Engineer: The target is the ribosomal subunit interface protein from Pseudobdellovibrionaceae.

Target sequence: MIGATEGVSMDKLQIIWGDLERTEAIESHIFERAEKILSFSPKATNLVVNLKTINNTASAGVNTFAVNVELRLPNHQDVRAEKTGEDVYRLMTDAQHAILTQVKSKKEQHLI

Starting nanobody, numbered sequentially along the chain: QVQLVESGGGLVQAGGSLKVSCAASGRISFFYIMAWFRQAPGKEREFVSGISFSGLTLYADSVKGRFTISRDNTKNTVSLQMDSLKPEDTAVYYCAAKRYRSGYGTNPEAYTYWGQGTQVTVSS

In silico complex, binder last:
């Protein structure tokens, strides 16, 4: 019987929630996006997803979020993406895409 | 490949306590949710409790306040402490795991990895 591949262990993922409420919906969304990043980046040592609400003392009740994703790679090849906006799910998706674009570019240049 | 192995089942008097544990052969950080399901004779397998990789917990209404799930990523184990046991808790208890949010965390069809089960019997 051919054994199934175990896949990617998520030990390298750290989520820094800031003041956002932790929910299954947000956490599972981050987990899936992060697994994709790590699956394309086997040499990564850490993946940090930092979430925060951007304080706006002048605005009427509209929450703006920041999602910062840092993928740490050996030999100073770290990649980062920061996205800001009103929809944390979209921000994490956009950050994932930006990280993967940088990883693909680095692979094409043989930097990683 | 990942294997899940339950332990700690047994016979206990009503009102008593029991702890069941699940050990994984791989890193449990591979899974988004690890969970306990149970199945009594003639019944469908039902959700008991689940815990996400970061410690968010879920409980079936029938066990809230009596059962406590915990996860130890360094030991690669998930445990269910069962207090104030009732004869209705008698079942085979299964450890289960899933990587992704495919369906609801309470739906057994969302889980792709299963242990063999451990019998818990609560006598009146």
């Amino acid at each position: 019987m051919i054994g199934a591949t175990e896949g990617v262990s998520m030990d390298k993922l750290q989520i820094i929630w800031g003041d956002l409420e932790r929910t299954e919906a947000i956490e599972s969304h981050i987990f899936e996006r992060a697994e994709k990043i790590l699956s394309f980046s086997p040499k990564a040592t850490n993946l940090v997803v930092n979430l925060k609400t951007i304080n706006n003392t002048a605005s009427a009740g509209v929450n703006t979020f920041a999602v910062n994703v840092e993928l740490r790679l050996p030999n100073h090849q770290d990649v980062r993406a920061e996205k800001t906006g009103e929809d944390v799910y979209r921000l994490m998706t956009d950050a994932q895409h930006a990280i993967l674009t940088q990883v693909k570019s680095k692979k094409e240049q043989h930097l990683i | 490949q990942v294997q899940l192995v339950e332990s700690g089942g047994g016979l206990v008097q009503a009102g008593g306590s029991l702890k069941v544990s699940c050990a994984a052969s791989g890193r449990i950080s591979f899974f988004y949710i690890m969970a306990w399901f149970r199945q009594a004779p003639g019944k469908e397998r039902e959700f008991v409790s689940g815990i996400s990789f970061s410690g968010l917990t879920l409980y079936a209404d029938s066990v809230k306040g009596r059962f406590t799930i915990s996860r130890d990523n360094t030991k690669n184990t998930v445990s269910l402490q069962m207090d104030s046991l009732k004869p209705e808790d008698t079942a085979v208890y299964y450890c289960a795991a899933k990587r992704y949010r495919s369906g609801y965390g309470t739906n057994p069809e969302a889980y792709t990895y299963w242990g063999q089960g451990t019998q818990v019997t609560v006598s009146s």

Analyst: All structures and outcomes here are model predictions, not experimental results.

Engineer: Does S52Y/Y100M/R101Y strengthen the binder's hold on the target?

Analyst: Yes, predicted binding is much stronger. In CDR2, S52 hydrogen-bonds to target E27, whereas Y52 lies against target R22 and E24 and hydrogen-bonds to E24. In CDR3, M100 keeps the contact with target E32. Y101 retains the backbone hydrogen bond to E32 and adds packing on the target helix at E24 and S28. The added aromatic surface may outweigh the hydrogen bonds lost at binder S29 and S54, though no single change can take the credit. This becomes the current lead.

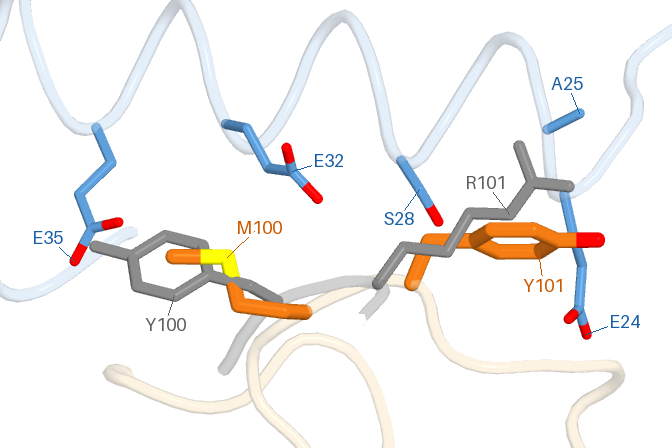
R101Y and Y100M near target E24, S28 and E32, with old side chains gray, new ones orange and target residues blue. The close-ups each come from a single predicted structure, whose polar contacts are dashed; a bond that most other predictions lack is treated as absent in the text.

Engineer: Would you expect F30G/F53V/R99L to destabilise the complex?

Analyst: Yes, it is likely much less stable, with no reliable binding pose. In the lead, binder F30 rests on target loop residues G7, V8 and S9, while F53 covers target L13, I15, E27 and F31. Binder R99 pairs with target E35 and hydrogen-bonds to the E6 backbone. Two rings and a charge go together, so the blame cannot be divided.

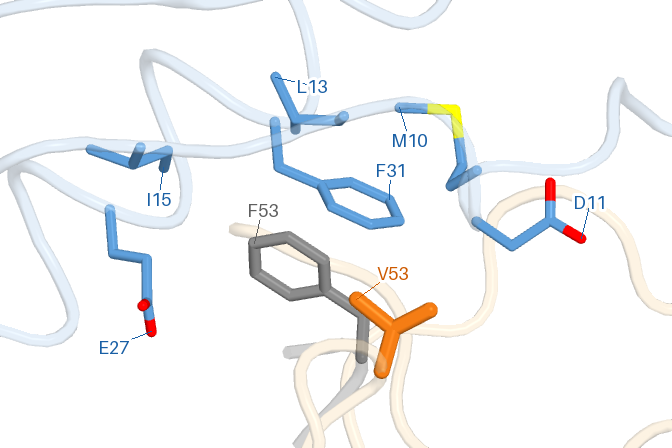
F53V, laid onto the earlier pose, near target L13, I15, E27 and F31.

Engineer: Can I order S29D without worrying about losing binding?

Analyst: No, predicted binding drops sharply, and the binder has no clear placement. S29, in CDR1, hydrogen-bonds to target S9, touches D11 and pairs backbone to backbone with M10. Aspartate probably crowds this close approach, and its charge may also repel D11.

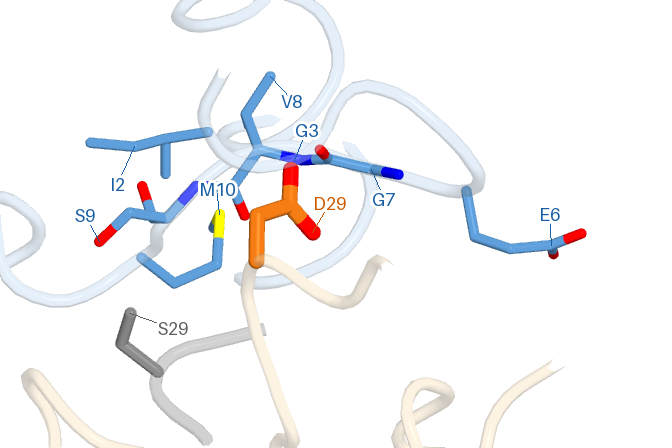
S29D, laid onto the earlier pose, near target V8, S9 and M10.

Engineer: What would you expect S29T to do to binding, if anything?

Analyst: Probably weaken it greatly, with no dependable pose. Threonine keeps a hydroxyl that could reach target S9 and adds only a methyl group. That suggests the difficulty is space or backbone shape, even without a charge. The lead keeps serine.

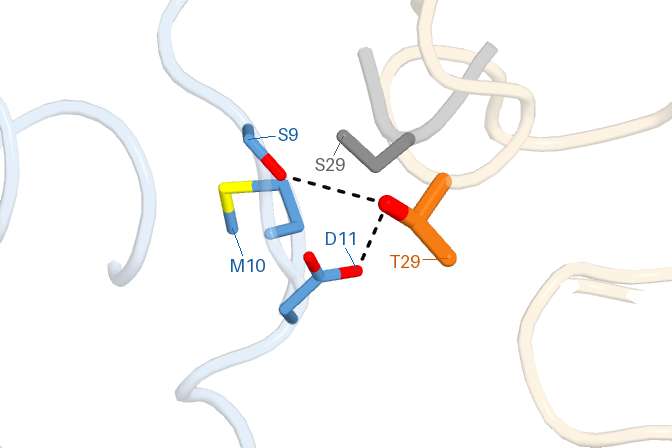
S29T beside target S9, M10 and D11.

Engineer: Assess whether F30W damages binding.

Analyst: It doesn't; predicted binding is about the same. Tryptophan still rests on target G7 and V8, but lacks phenylalanine's contact with S9. This part of CDR1 seems to accommodate a larger ring without benefiting from it, so the lead is unchanged.

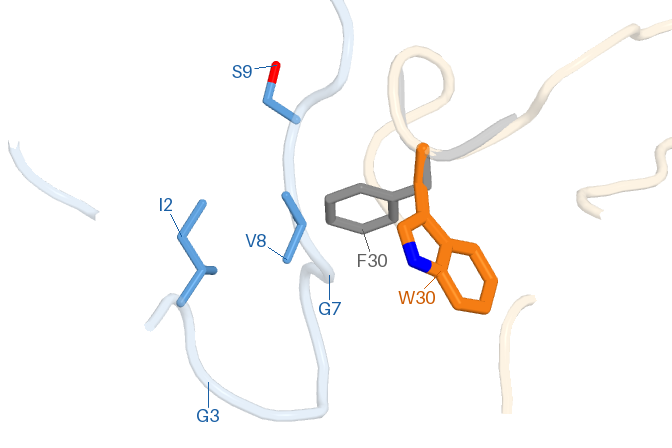
F30W beside target G7, V8 and S9.

Engineer: Does Y101R tighten the binder's grip?

Analyst: No, predicted binding is far weaker and the pose becomes uncertain. Restoring the starting arginine removes the ring lying on target E24 and S28. Despite the nearby glutamates, flat packing appears more useful here than positive charge, at least in the current lead.

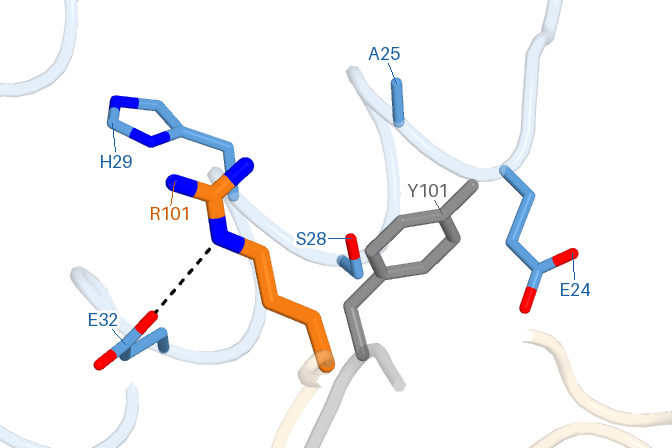
Y101R near target E24, S28 and E32.

Engineer: Would F53K destabilise the complex?

Analyst: Yes, severely, according to the prediction, which finds no convincing arrangement. Binder F53 bridges target strand residues L13 and I15 and helix residues E27 and F31. Lysine could in principle pair with E27, but the patch is mostly hydrophobic and probably ill suited to a charge.

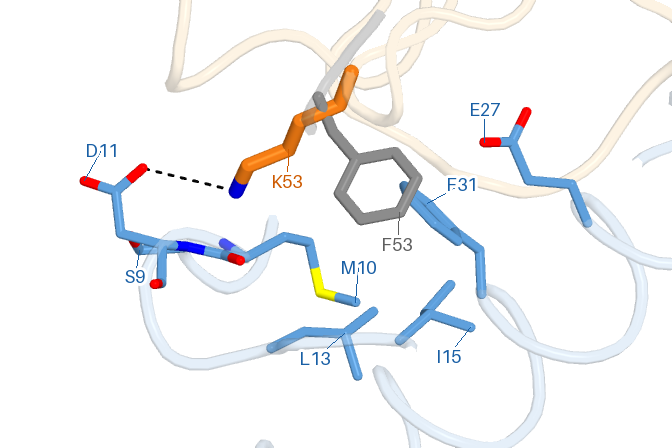
F53K near target L13, I15, E27 and F31.

Engineer: Can I order F30H/L56P/Y101I and expect to keep binding?

Analyst: No, binding likely drops. H30 keeps the target loop contacts and adds a hydrogen bond to the E6 backbone, and P56 in CDR2 touches target R22 as leucine does. I101 keeps target S28 but loses the E24 packing and E32 hydrogen bond. Binder F53 also leaves target I15, and M100 leaves E32. Reduced helix coverage is a plausible cause, but these changes are not separated.

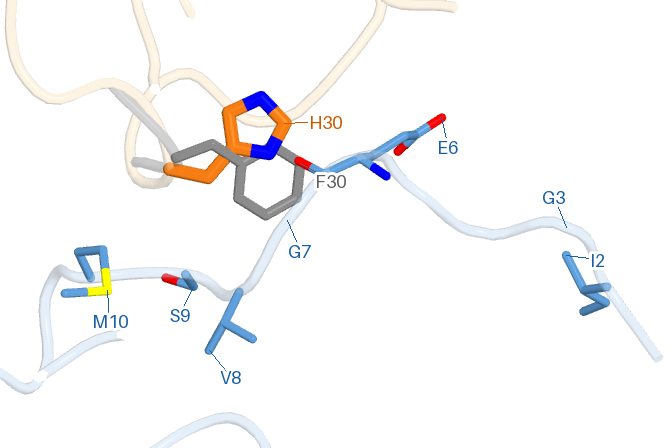
F30H beside target E6, G7, V8 and S9.

Engineer: What should M100L do to the strength of binding?

Analyst: Probably nothing much. Leucine sits against target E32 as methionine does, while binder F30 trades target V8 and S9 for E6. Either nonpolar side chain seems adequate for this contact. The lead keeps M100.

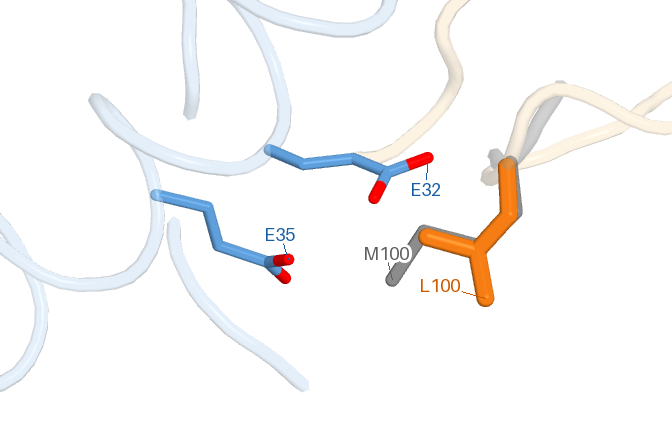
M100L near target E32 and E35.

Engineer: Assess whether Y52R harms binding.

Analyst: It does; predicted binding suffers badly. Arginine gives up tyrosine's packing on target R22 and hydrogen bond to E24. Yet it still touches E24, hydrogen-bonds to the R22 backbone and forms a salt bridge with target E27, while binder K98 gains one with E24. The contacts don't readily explain the loss, though exposed salt bridges may be poor substitutes for a fitted ring.

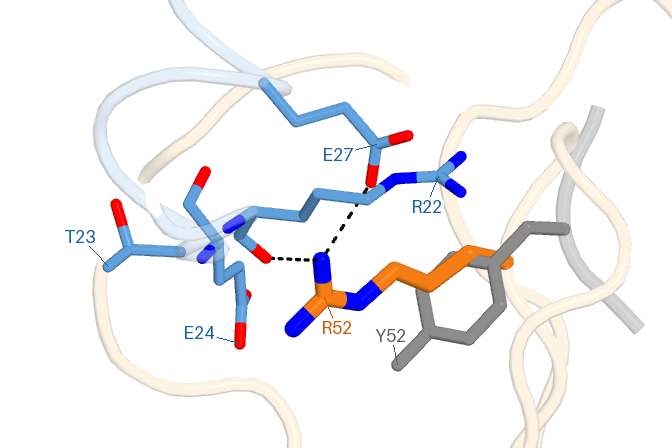
Y52R near target R22, E24 and E27.

Engineer: Does F53N strengthen binding?

Analyst: No, predicted binding falls steeply, without a settled pose. Asparagine is neutral, but it is short and polar, so it probably cannot replace the ring's coverage of target L13, I15 and F31.

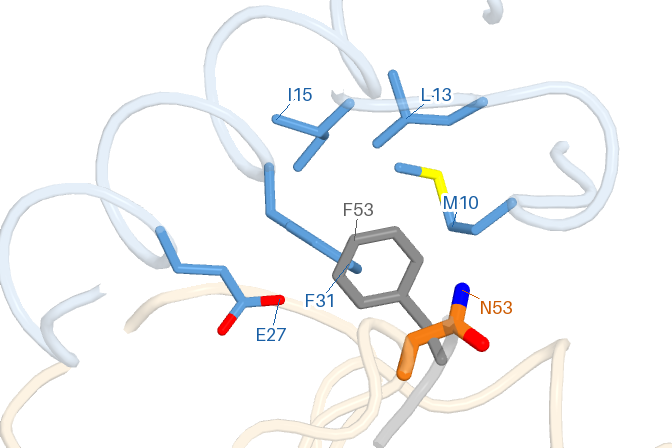
F53N near target L13, I15, E27 and F31.

Engineer: Would you expect F53M to make the complex less stable?

Analyst: Yes, it is likely far less stable, and the placement is unreliable. Methionine is hydrophobic but flexible and has no flat face. Taken with lysine and asparagine, this suggests that the patch around target L13 and F31 needs phenylalanine's shape as well as its nonpolar character.

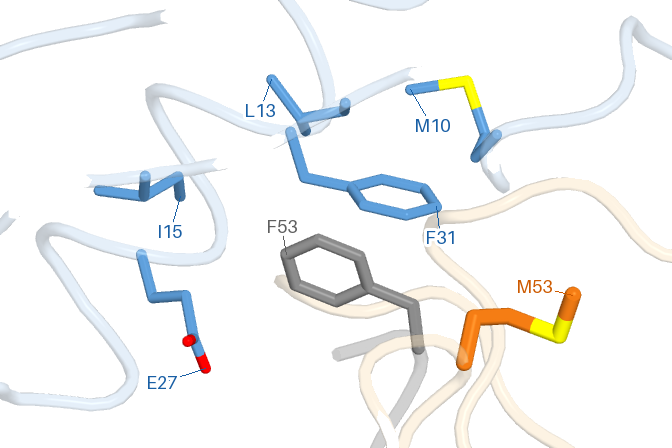
F53M, laid onto the earlier pose, near target L13, I15, E27 and F31.

Engineer: Can I order R27F/F53V/M100H without risking binding?

Analyst: No, a large loss is predicted, with no trustworthy pose. Binder R27, in CDR1, has no consistent target contact in the lead, and M100 touches only target E32. Losing the F53 ring is the likeliest cause, given the single changes there, but the other two may contribute.

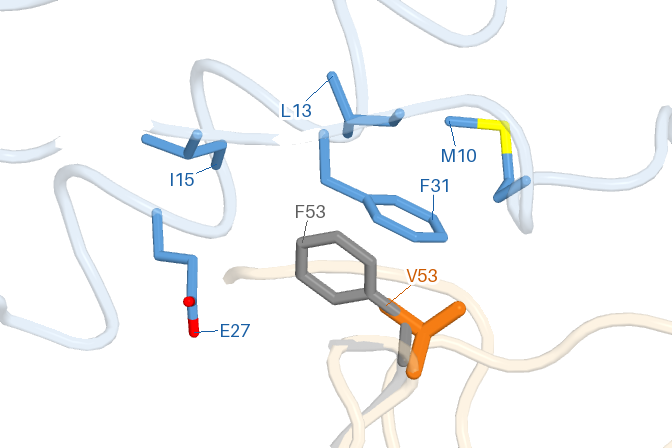
F53V, laid onto the earlier pose, near target L13, I15, E27 and F31.

Engineer: What effect would you expect from Y52E/Y101H/G105N?

Analyst: Probably much weaker binding, with no well-defined complex. In the lead, all three positions meet target E24: the tyrosines pack against it, and G105 in CDR3 hydrogen-bonds through its backbone. Glutamate may repel E24, histidine offers a smaller ring, and asparagine may restrict the loop. Their separate effects are unknown.

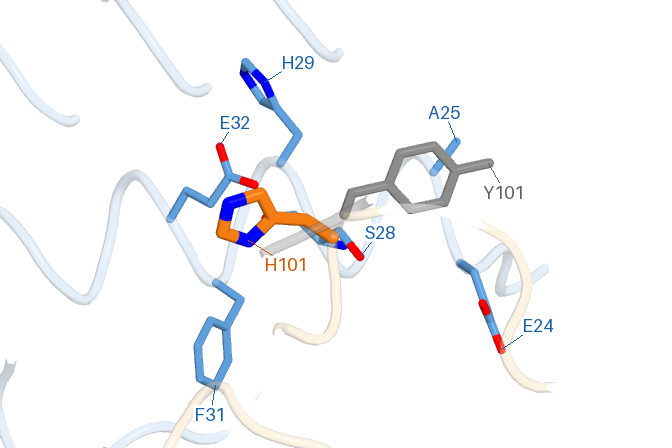
Y101H, laid onto the earlier pose, near target E24, S28 and E32.

Engineer: Assess whether S29R/F30N/R99T damages binding.

Analyst: It does; predicted binding suffers heavily, and the binder finds no clear position. All three original residues engage the target loop from E6 to D11. Arginine may crowd the serine site, asparagine removes a ring, and threonine cannot form R99's salt bridge with target E35. More than one could be responsible.

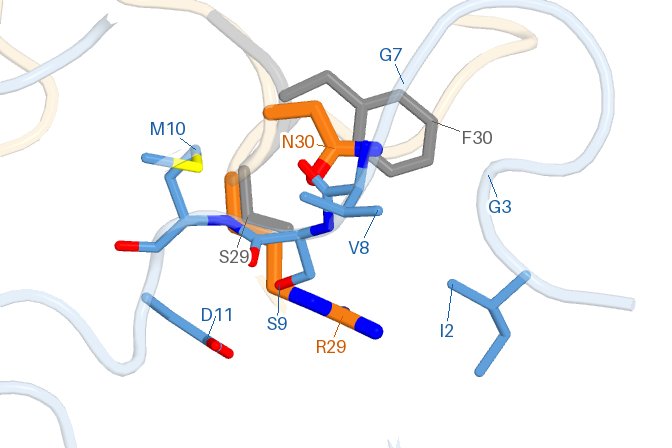
F30N and S29R, laid onto the earlier pose, near target G7, S9, M10 and D11.

Engineer: Does S29F improve the hold on the target?

Analyst: No, the modelled hold is far weaker and the pose doubtful. Phenylalanine removes the hydroxyl that bonds to target S9 and adds bulk beside the backbone pairing with M10. Acidic, branched and aromatic replacements all fare poorly, consistent with a site that has little room beyond serine.

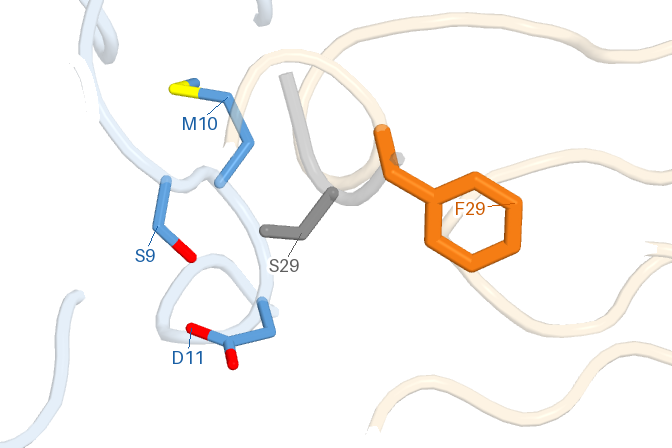
S29F, laid onto the earlier pose, beside target S9, M10 and D11.

Engineer: Would R99N destabilise the complex?

Analyst: Yes, probably by a wide margin, leaving no credible pose. From CDR3, arginine reaches both target E35 on the helix and the E6 backbone. Asparagine can hydrogen-bond but is shorter and uncharged, so reach, charge or both appear important.

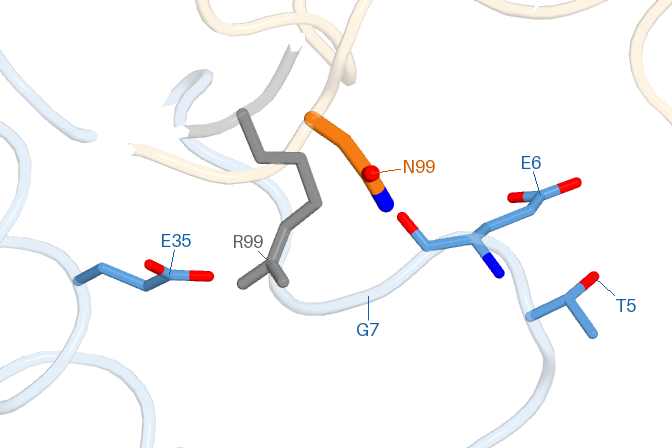
R99N near target E6, G7 and E35.

Engineer: Can I order F30R without worrying about losing binding?

Analyst: Yes, binding is predicted to improve. Arginine gives up the ring's contacts with target V8 and S9 but keeps G7. It also lies along target E6, forming a salt bridge with its side chain and a hydrogen bond with its backbone, while binder R27 comes against target S9. Pairing with E6 plausibly supplies what tryptophan's extra bulk does not. This becomes the current lead.

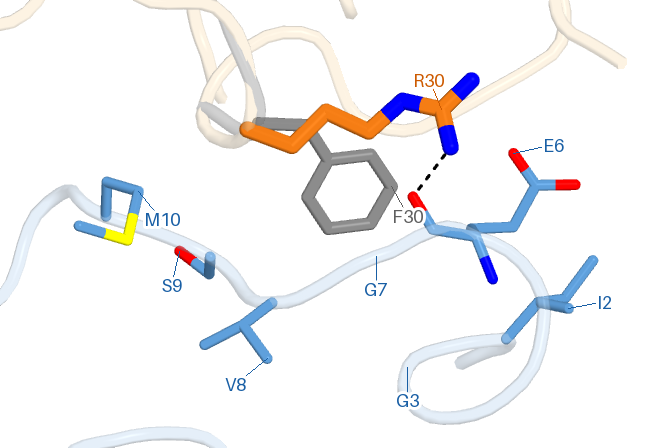
F30R beside target E6, G7, V8 and S9.

Engineer: What would you expect F31I/Y32L/Y52E to do to binding?

Analyst: Probably weaken it greatly, with the pose left unresolved. In CDR1, binder F31 only grazes target F31, but binder Y32 hydrogen-bonds to target E27 and rests on E27, S28 and F31. Leucine lacks both its ring and its hydroxyl, while Y52E puts a negative charge near target E24. Either could matter, and none of these changes is isolated.

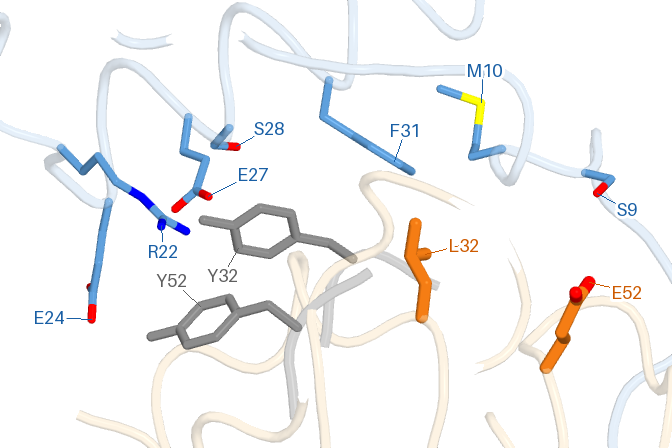
Y32L and Y52E near target R22, E24, E27, S28 and F31.

Engineer: Which candidate is best overall?

Analyst: The one carrying F30R/S52Y/Y100M/R101Y. It has a confidently modelled interface and is predicted to bind much better than the starting nanobody.

Final sequence: QVQLVESGGGLVQAGGSLKVSCAASGRISRFYIMAWFRQAPGKEREFVSGIYFSGLTLYADSVKGRFTISRDNTKNTVSLQMDSLKPEDTAVYYCAAKRMYSGYGTNPEAYTYWGQGTQVTVSS

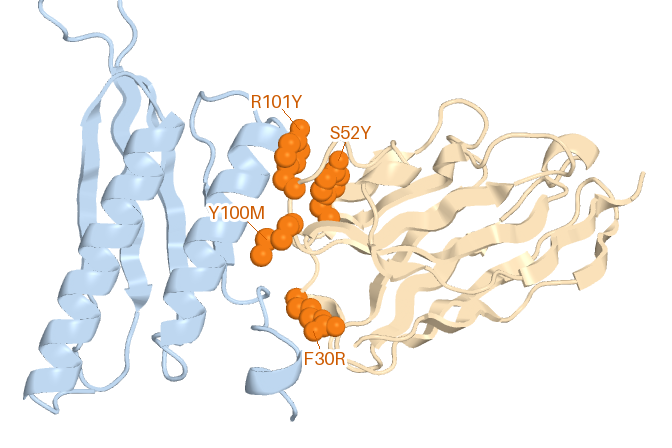
The whole final complex, with the target pale blue, the binder pale orange and side chains that differ from the start as orange spheres.

Engineer: What does this target want from a binder?

Analyst: The predictions favor aromatic packing along its helix, supported by well-placed polar contacts. Binder F53 covers the hydrophobic patch of target L13, I15 and F31, and Y52 and Y101 lie around target E24. Binder Y32 also rests on the helix, although its importance is not tested alone. Against the target loop, they favor the small S29, which allows backbone pairing with M10. Arginine suits binder positions 30 and 99, where it reaches target E6 and E35 respectively. Position 100 accepts methionine or leucine.

They disfavor enlarging binder S29, removing the F53 ring even for methionine, and shortening R99 to a neutral residue. They also disfavor adding positive charge simply because the target is acidic: arginine is predicted to help at binder position 30, but to cost heavily when it replaces tyrosine at 52 or 101.